Side-chain substitutions in a minibinder for a YCII-related domain

The surface this binder covers belongs to a YCII-related domain-containing protein from Actinomycetes. Much of it is the face of a helix, where leucines and a tryptophan lie among charged side chains. Beside it are a loop containing glycine and proline, and strands that present tyrosines and a glutamate. The binder, a 79-residue minibinder, meets this surface mainly through its third and fourth helices. Every structure and binding outcome here is a computational prediction, with no laboratory measurement behind it.

Target sequence, possibly one domain of the full protein: MQFALLYYYDPAVAGPTKEELLDWLAFDGAVRKAGAFVHEAGFHSASRARTVRVRDGKPATEQGGATGAPVLAGYYVIDVDTIEAAEGWAARIPTARYGAVEVRPIVQYDA

Starting binder sequence: MKTARELIKEYAASKSDEDKKEVAKQLREVIKEALKESGNAGAVARYFVRIAADFGPTEEAIEVISVLLEEIEKWKASQ

Computed backbone of the complex, before any changes:
């Protein structure tokens, strides 16, 4: 069963510590070793994002993300048996301590 | 021009300190450029750490983390 782990941070929090980067390294390795890893992506700063809306057939583009803080920083997709197992992985993402990790079951219908 | 992934792969595969030193020199330049372009040390750090993780939780990956942190600290001091 696949889950998205959407990780968020507060851009006002100071830059990364050595401990945080080592915890990221450990998480990235552990999720792969366990065979739970499917996919991941990290994003550039939200200041480099564009938000597009179409109203009455007219497209409009705005600088930045669709929402303010907390800022979506990236995501993982993992394959585990239960949402509780996915929550266990989410708790190990370092930004869970000061931001958030949103666990979303991925829609899977019979192929 | 070599990418971050190519340089980290080369660093992880290096057999001698001389080879590591040369690859690290190039890696520092890529990190400096990423910091200059992004202005966000957190985003740059996650990008390099994610690549390092593909090559395992090895001594070489930890050394790449140390190189990354050194460049981040230099960049912060210059802001």

At the start, helix 3 of the binder runs from target P16, past W24 and L25, to D28 and R32, while helix 4 rests against target K18, L21, L22 and L25. Each mutant is made from, and compared with, the template, meaning the best design so far. Substitutions always refer to binder residues.

The first mutant is V49->L, in helix 3, where the valine sits against target L21, W24 and L25. It comes out behind in the prediction and is set aside. The leucine version cannot be placed reliably on the target, so its contacts are unknown. Both side chains are hydrophobic, which suggests that the longer one is a poorer fit for the space.

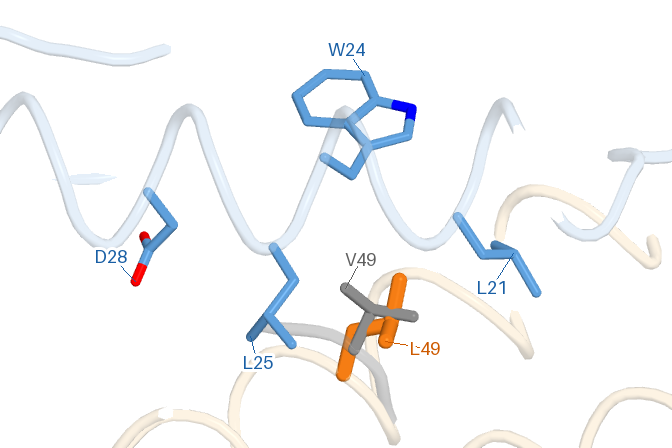
V49->L beside target L21, W24, L25 and D28, with the old side chain in gray, the new one in orange and target residues in blue. Each close-up shows one of several predicted models, with close polar atoms joined by dashes; the text counts only contacts that most of the models share.

I65->V + K76->Y alters helix 4, where the isoleucine contacts target L21 and L25 and the lysine grazes target G15 and P16. Predicted binding is reduced, and the template stays. No dependable arrangement of the complex emerges. Valine may reach the leucines less well, or tyrosine may suit the loop poorly.

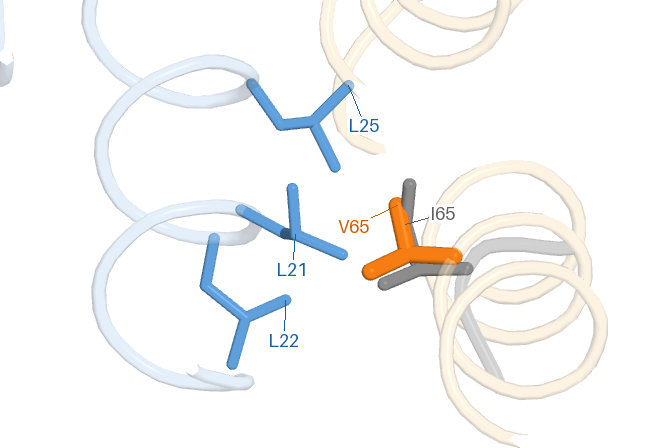
I65->V with target L21, L22 and L25.

Also in helix 4, A61->T + L69->A replaces an alanine lying against target L25 and a leucine touching target K18 and L21. This mutant comes out far ahead in the prediction and becomes the template. T61 only brushes target L25, and A69 keeps target K18 but gives up L21. Elsewhere, binder N40 gains a hydrogen bond to target S45, binder R46 gains one to target Y76, and binder I65 reaches target L22, while binder A45 eases off target L21. Removing the leucine's bulk may let the helices settle differently, though neither substitution can be credited alone.

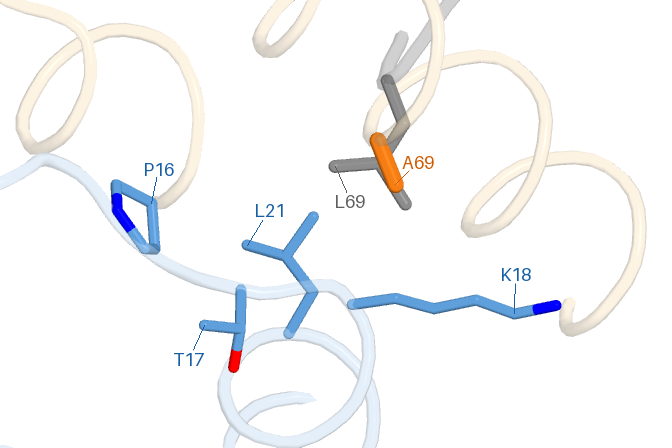
L69->A with target P16, T17, K18 and L21.

A52->Y + E73->D involves an alanine in helix 3 that skims target L25 and a glutamate in helix 4 that skims target P16. The prediction puts it far behind the template. Y52 makes little more of target L25 despite its size, D73 has no consistent partner, and binder N40 loses its bond to target S45. These small local changes do not explain so large a drop.

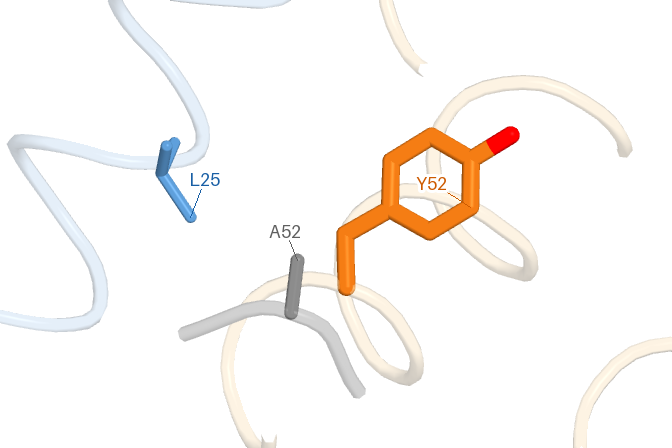
A52->Y with target L25.

In A53->H, the original helix 3 alanine rests on target D28. The substitution is predicted to destabilize the complex greatly and is not kept. Histidine touches target L25 and D28 and hydrogen-bonds to the latter. However, binder R46 loses its salt bridge to target D28 and its bond to target Y76, moving against target Y7, and binder N40 loses target S45. The larger side chain probably gains its own contacts at the expense of the surrounding polar network.

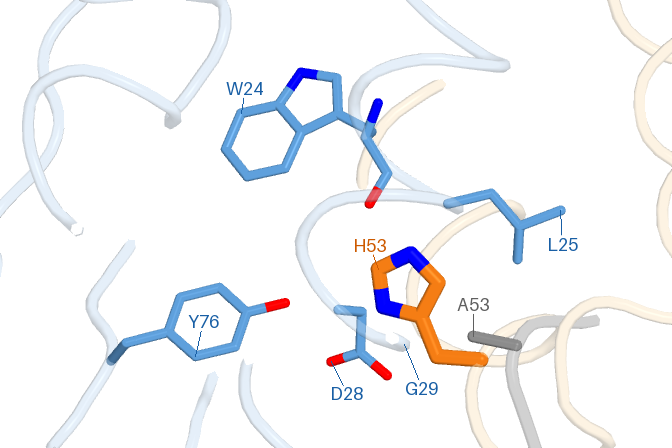
A53->H with target W24, L25, D28, G29 and Y76.

A45->I + K76->S changes a helix 3 alanine lightly touching target P16 and L21, and the lysine that now lies along target G15 and hydrogen-bonds to its backbone. Predicted binding is sharply reduced, leaving the template in place. The mutant's position on the target is uncertain. Isoleucine could crowd a narrow gap, and serine could be too short to reach the loop.

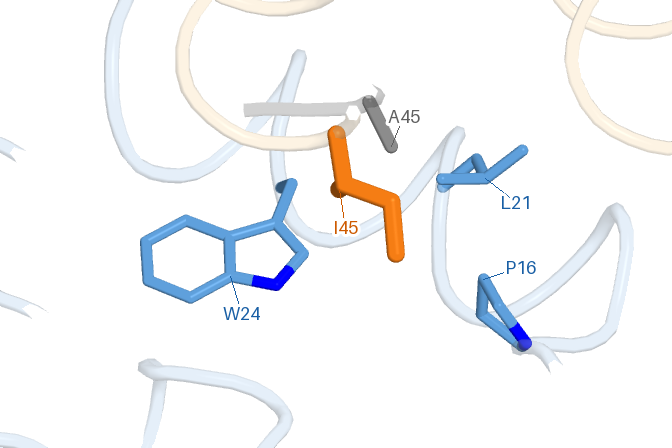
A45->I with target P16, L21 and W24.

R50->T + I65->F replaces a helix 3 arginine salt-bridged to target E40 and the isoleucine against target L21 and L22. In the prediction it scores far below the template. T50 hardly reaches target E40, and F65 contacts target L21 and L25. Binder N40 and K76 pick up contacts with target Y9 and A14 respectively, but binder V49 loses target L21, binder A53 loses target D28, and the bond to target S45 disappears. The ring may push helix 3 out of place, although the missing salt bridge could also contribute.

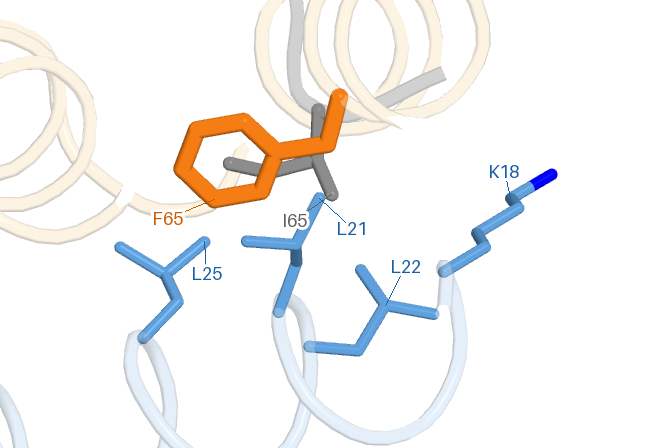
I65->F with target K18, L21, L22 and L25.

In R46->V + A69->G, the helix 3 arginine lies against target W24, pairs with target D28 and hydrogen-bonds to target Y76, while the alanine touches target K18. The mutant falls far behind in the prediction and is dropped. It yields no trustworthy placement, but valine cannot supply arginine's charge or hydrogen bonds, and glycine tends to weaken helices. Either could account for the result.

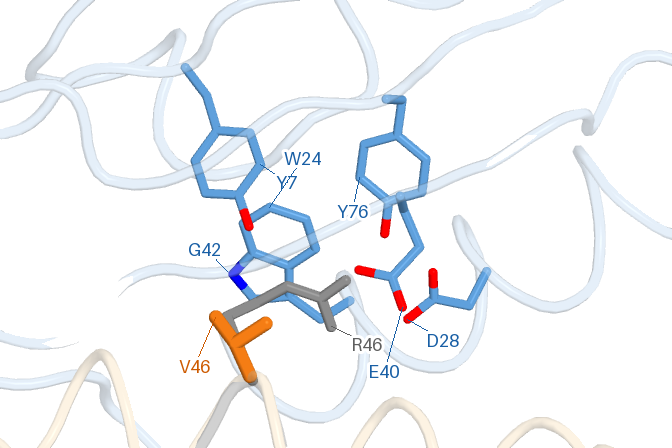
R46->V, laid onto the template's pose, with target Y7, W24, D28, E40, G42 and Y76.

G42->H sits near the start of helix 3, where the glycine just grazes target P16. Predicted binding is greatly improved, making this the new template. Histidine nestles against target Y9, G15 and P16 and hydrogen-bonds to the backbone of target V13. As the only substitution, it earns the credit, probably because it fills space that glycine leaves empty. It may also steady the helix.

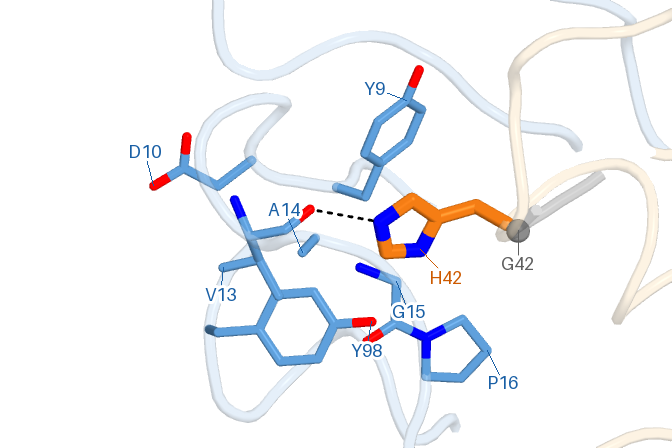
G42->H with target Y9, D10, V13, A14, G15, P16 and Y98.

A53->T + I65->R + K76->R changes the alanine on target D28, the isoleucine on target L21 and L22, and the lysine bonded to the backbone of target G15 and P16. This combination scores far below the template in predicted binding. Its contacts cannot be read with confidence. A charge among leucines is a plausible cost, as is a branched side chain at position 53, but the effects cannot be separated.

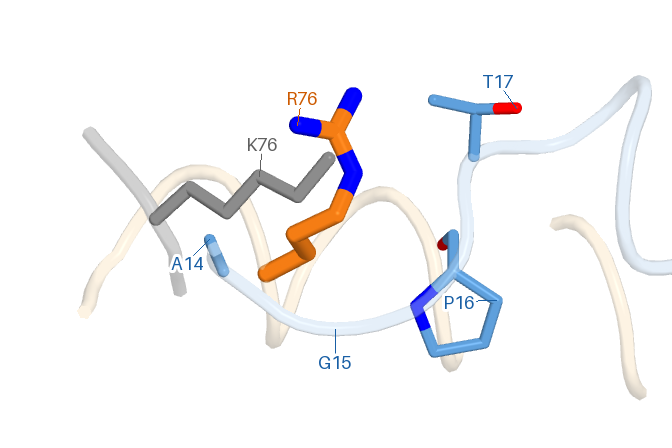
K76->R with target A14, G15, P16 and T17.

H42->F + R50->S + P57->V replaces the histidine against target Y9 and the neighboring loop, the arginine paired with target E40, and a proline between helices 3 and 4 that brushes target L25. The mutant comes out ahead in the prediction, and all three substitutions pass into the template. F42 lies among target Y7, Y9, W24, A73 and T95, a largely aromatic pocket that should suit a nonpolar ring. S50 hydrogen-bonds to target E40, and V57 rests on target L25.

Around them, binder R46 gains a salt bridge to target E40, binder D54 regains one to target R32, and binder I72 meets target L21. Binder V49 and I62 lose their hold on target L21 and L22 respectively. Filling the pocket is an attractive explanation, but the rearranged charge pairs and the valine may share in the gain.

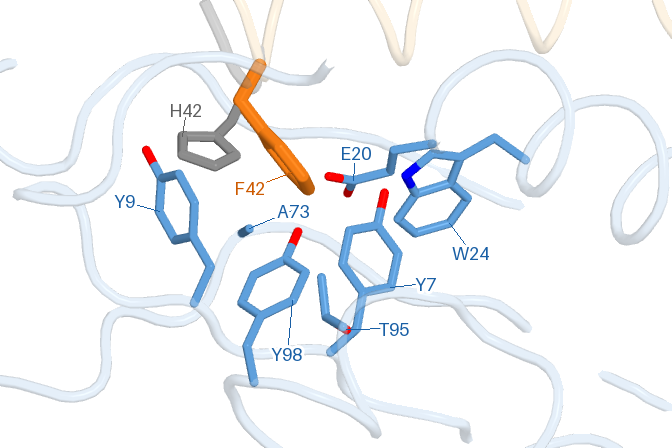
H42->F with target Y7, Y9, E20, W24, A73, T95 and Y98.

T61->F + I62->W changes neighbors early in helix 4, both in light contact with target L25 and the isoleucine also with target L22. It is predicted to destabilize the complex severely, so the template stands. W62 leans on target L22, while F61 remains marginal. Binder F42 and K76 add contacts with target P16 and A14 respectively, but binder E37, in helix 2, loses its salt bridge to target R48. The added bulk may tilt the binder and disturb that distant pairing.

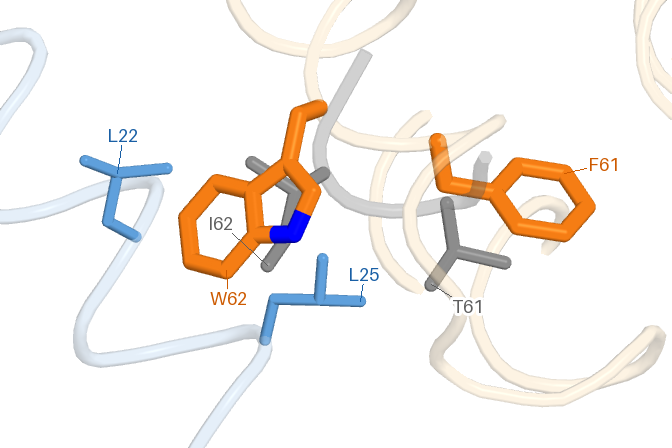
T61->F + I62->W with target L22 and L25.

V49->A + V57->A + K76->E replaces the valine on target W24 and L25, the loop valine on target L25, and the lysine bonded to target G15 and P16. Predicted binding is reduced, and none is carried forward. A49 has no lasting contact, A57 scarcely meets target L25, and E76 touches target A14 with a bond to the G15 backbone. The binder gains contacts at target P16 and L22 while losing some at Y7 and L21. Thinner hydrophobic cover over target L25 is a likely cost, possibly compounded by the charge reversal.

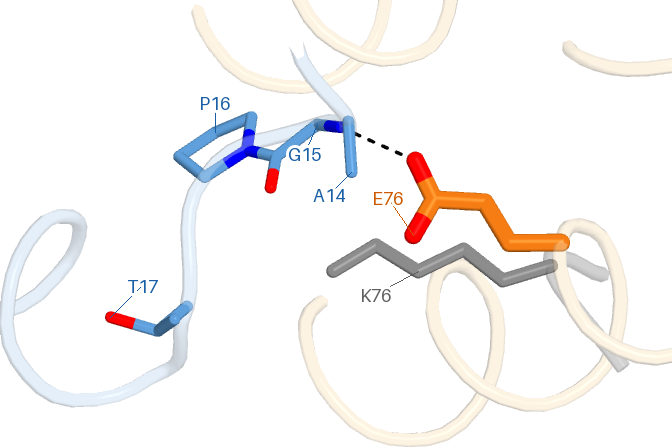
K76->E with target A14, G15, P16 and T17.

With I62->L + A69->T, the original residues are the isoleucine skirting target L22 and L25 and the alanine against target K18. Predicted binding is essentially unchanged, and the template is retained. L62 settles on target L25 and T69 keeps target K18, while binder S66 loses a hydrogen bond to target K18 and binder I72 leaves target L21. The gains and losses may simply cancel.

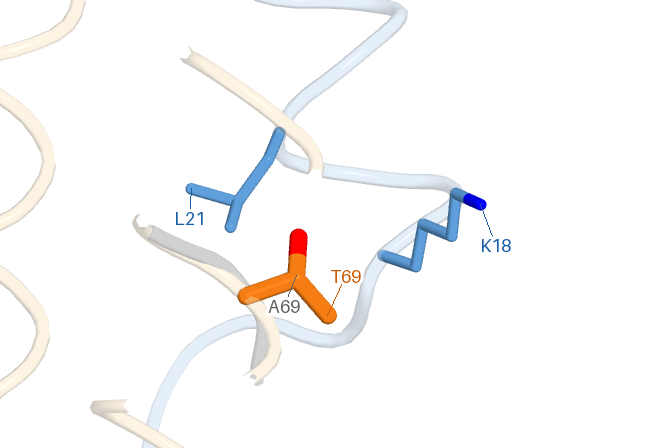
A69->T with target K18 and L21.

A53->L acts on the alanine that now touches both target D28 and R32. It lands far behind the template in the prediction. Leucine contacts target L25 and D28, and binder F42 adds contacts with target V13, G15 and P16. Meanwhile binder E37 loses its links to target R48, and binder N40 its bond to target S45. Since nonpolar leucine fares like polar histidine, size is the likely problem.

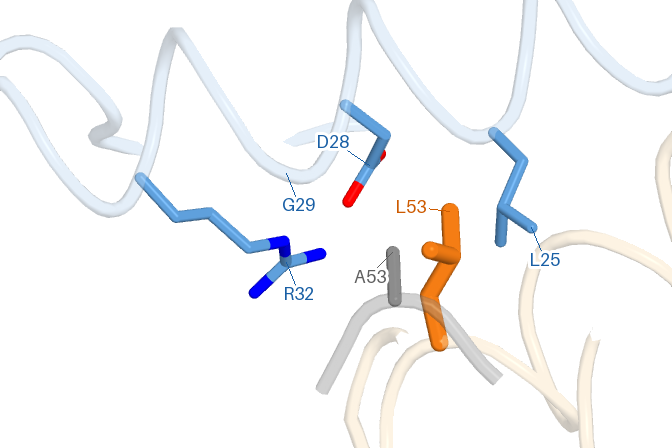
A53->L with target L25, D28, G29 and R32.

A53->R + L68->Y changes that same alanine along with a helix 4 leucine resting on target L21. Predicted binding is greatly reduced, and the template holds. R53 forms a salt bridge with target D28 but also presses its positive charge close to target R32, and Y68 makes only glancing contact with target L21. Polar links to target R48, S45 and E40 are lost. Crowding and repulsion probably outweigh the new bridge, though the tyrosine may add to the cost.

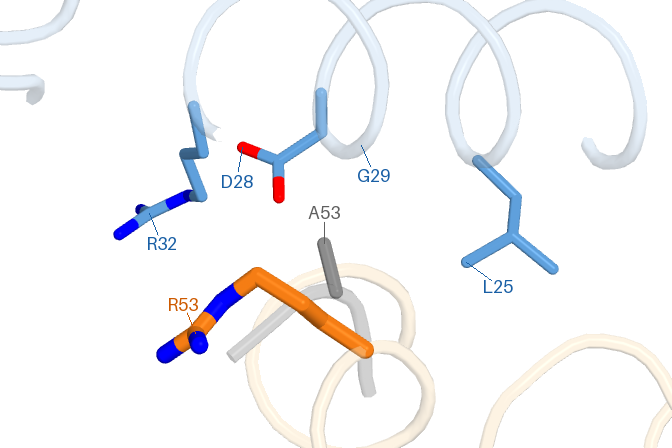
A53->R with target L25, D28, G29 and R32.

D54->Y + I72->V replaces the helix 3 aspartate paired with target R32 and the helix 4 isoleucine on target L21. The mutant scores about level with the template in the prediction and is not adopted. Y54 finds no stable partner, and V72 just reaches target P16. Binder A45 and V49 close onto target L21, while binder R46 stops leaning on target Y7 and binder S50 loses its bond to target E40. The original contacts appear dispensable, perhaps because other residues compensate.

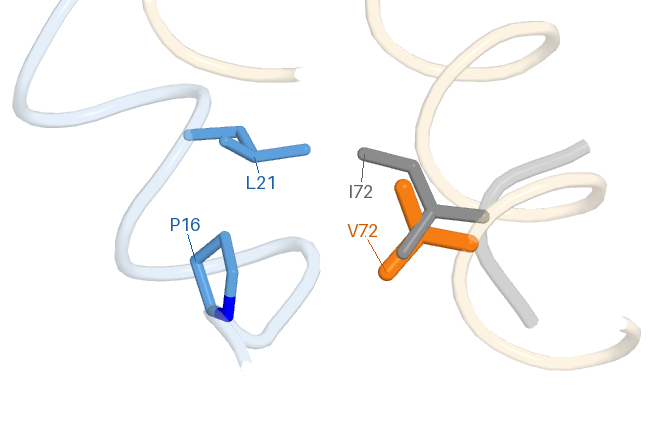
I72->V with target P16 and L21.

F55->Y adds a hydroxyl to a helix 3 ring that has no persistent contact with the target. Predicted binding is about the same, so the template remains. Tyrosine does not engage the target either, which is presumably why it matters little.

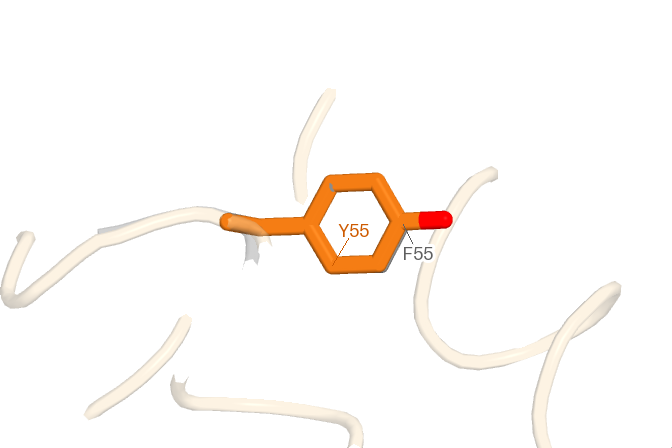
F55->Y, with no target residue near enough to be drawn.

The best design in the series is the H42->F + R50->S + P57->V mutant. Relative to the starting sequence it carries G42->F + R50->S + P57->V + A61->T + L69->A. It comes out far ahead of the start in the prediction, with a confidently modelled interface.

Final binder sequence: MKTARELIKEYAASKSDEDKKEVAKQLREVIKEALKESGNAFAVARYFVSIAADFGVTEETIEVISVLAEEIEKWKASQ

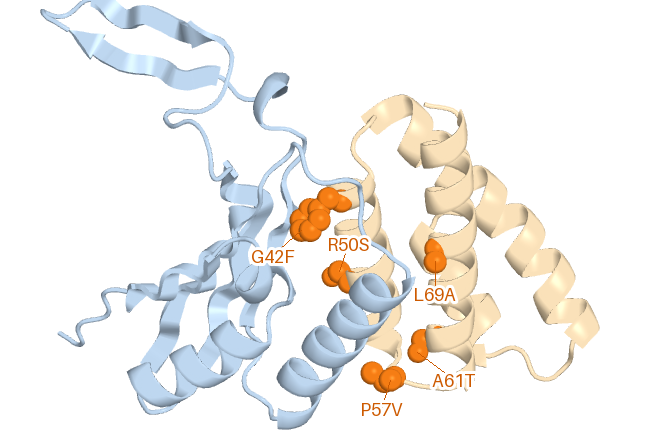
The whole final complex, with the target in pale blue, the binder in pale orange and side chains that differ from the start as orange spheres.

Against this target, the predictions favor a ring at binder position 42, whether histidine beside the loop or, in the best combination, phenylalanine among target Y7, Y9 and W24. They favor moderately sized hydrophobic side chains over target L21, L22 and L25, supplied by binder V49 and I65 with support from V57 and L68. The preferred polar arrangement has binder R46 reaching target D28, E40, Y7 and Y76, with binder S50 also bonding to target E40. At the edges, binder N40 holds target Y9 and S45, binder E37 holds target R48, and binder K76 holds the backbone of target G15 and P16.

The predictions also favor alanine at binder position 53 and a small residue, alanine or threonine, at 69, while positions 54, 55 and 72 tolerate the substitutions tried. They argue most directly against enlarging position 53 or placing leucine at 49. From combined substitutions, they also caution against replacing R46 or I65, and against bulky side chains at 45, 52, 61 and 62, where a new local contact may cost more across the rest of the interface than it adds.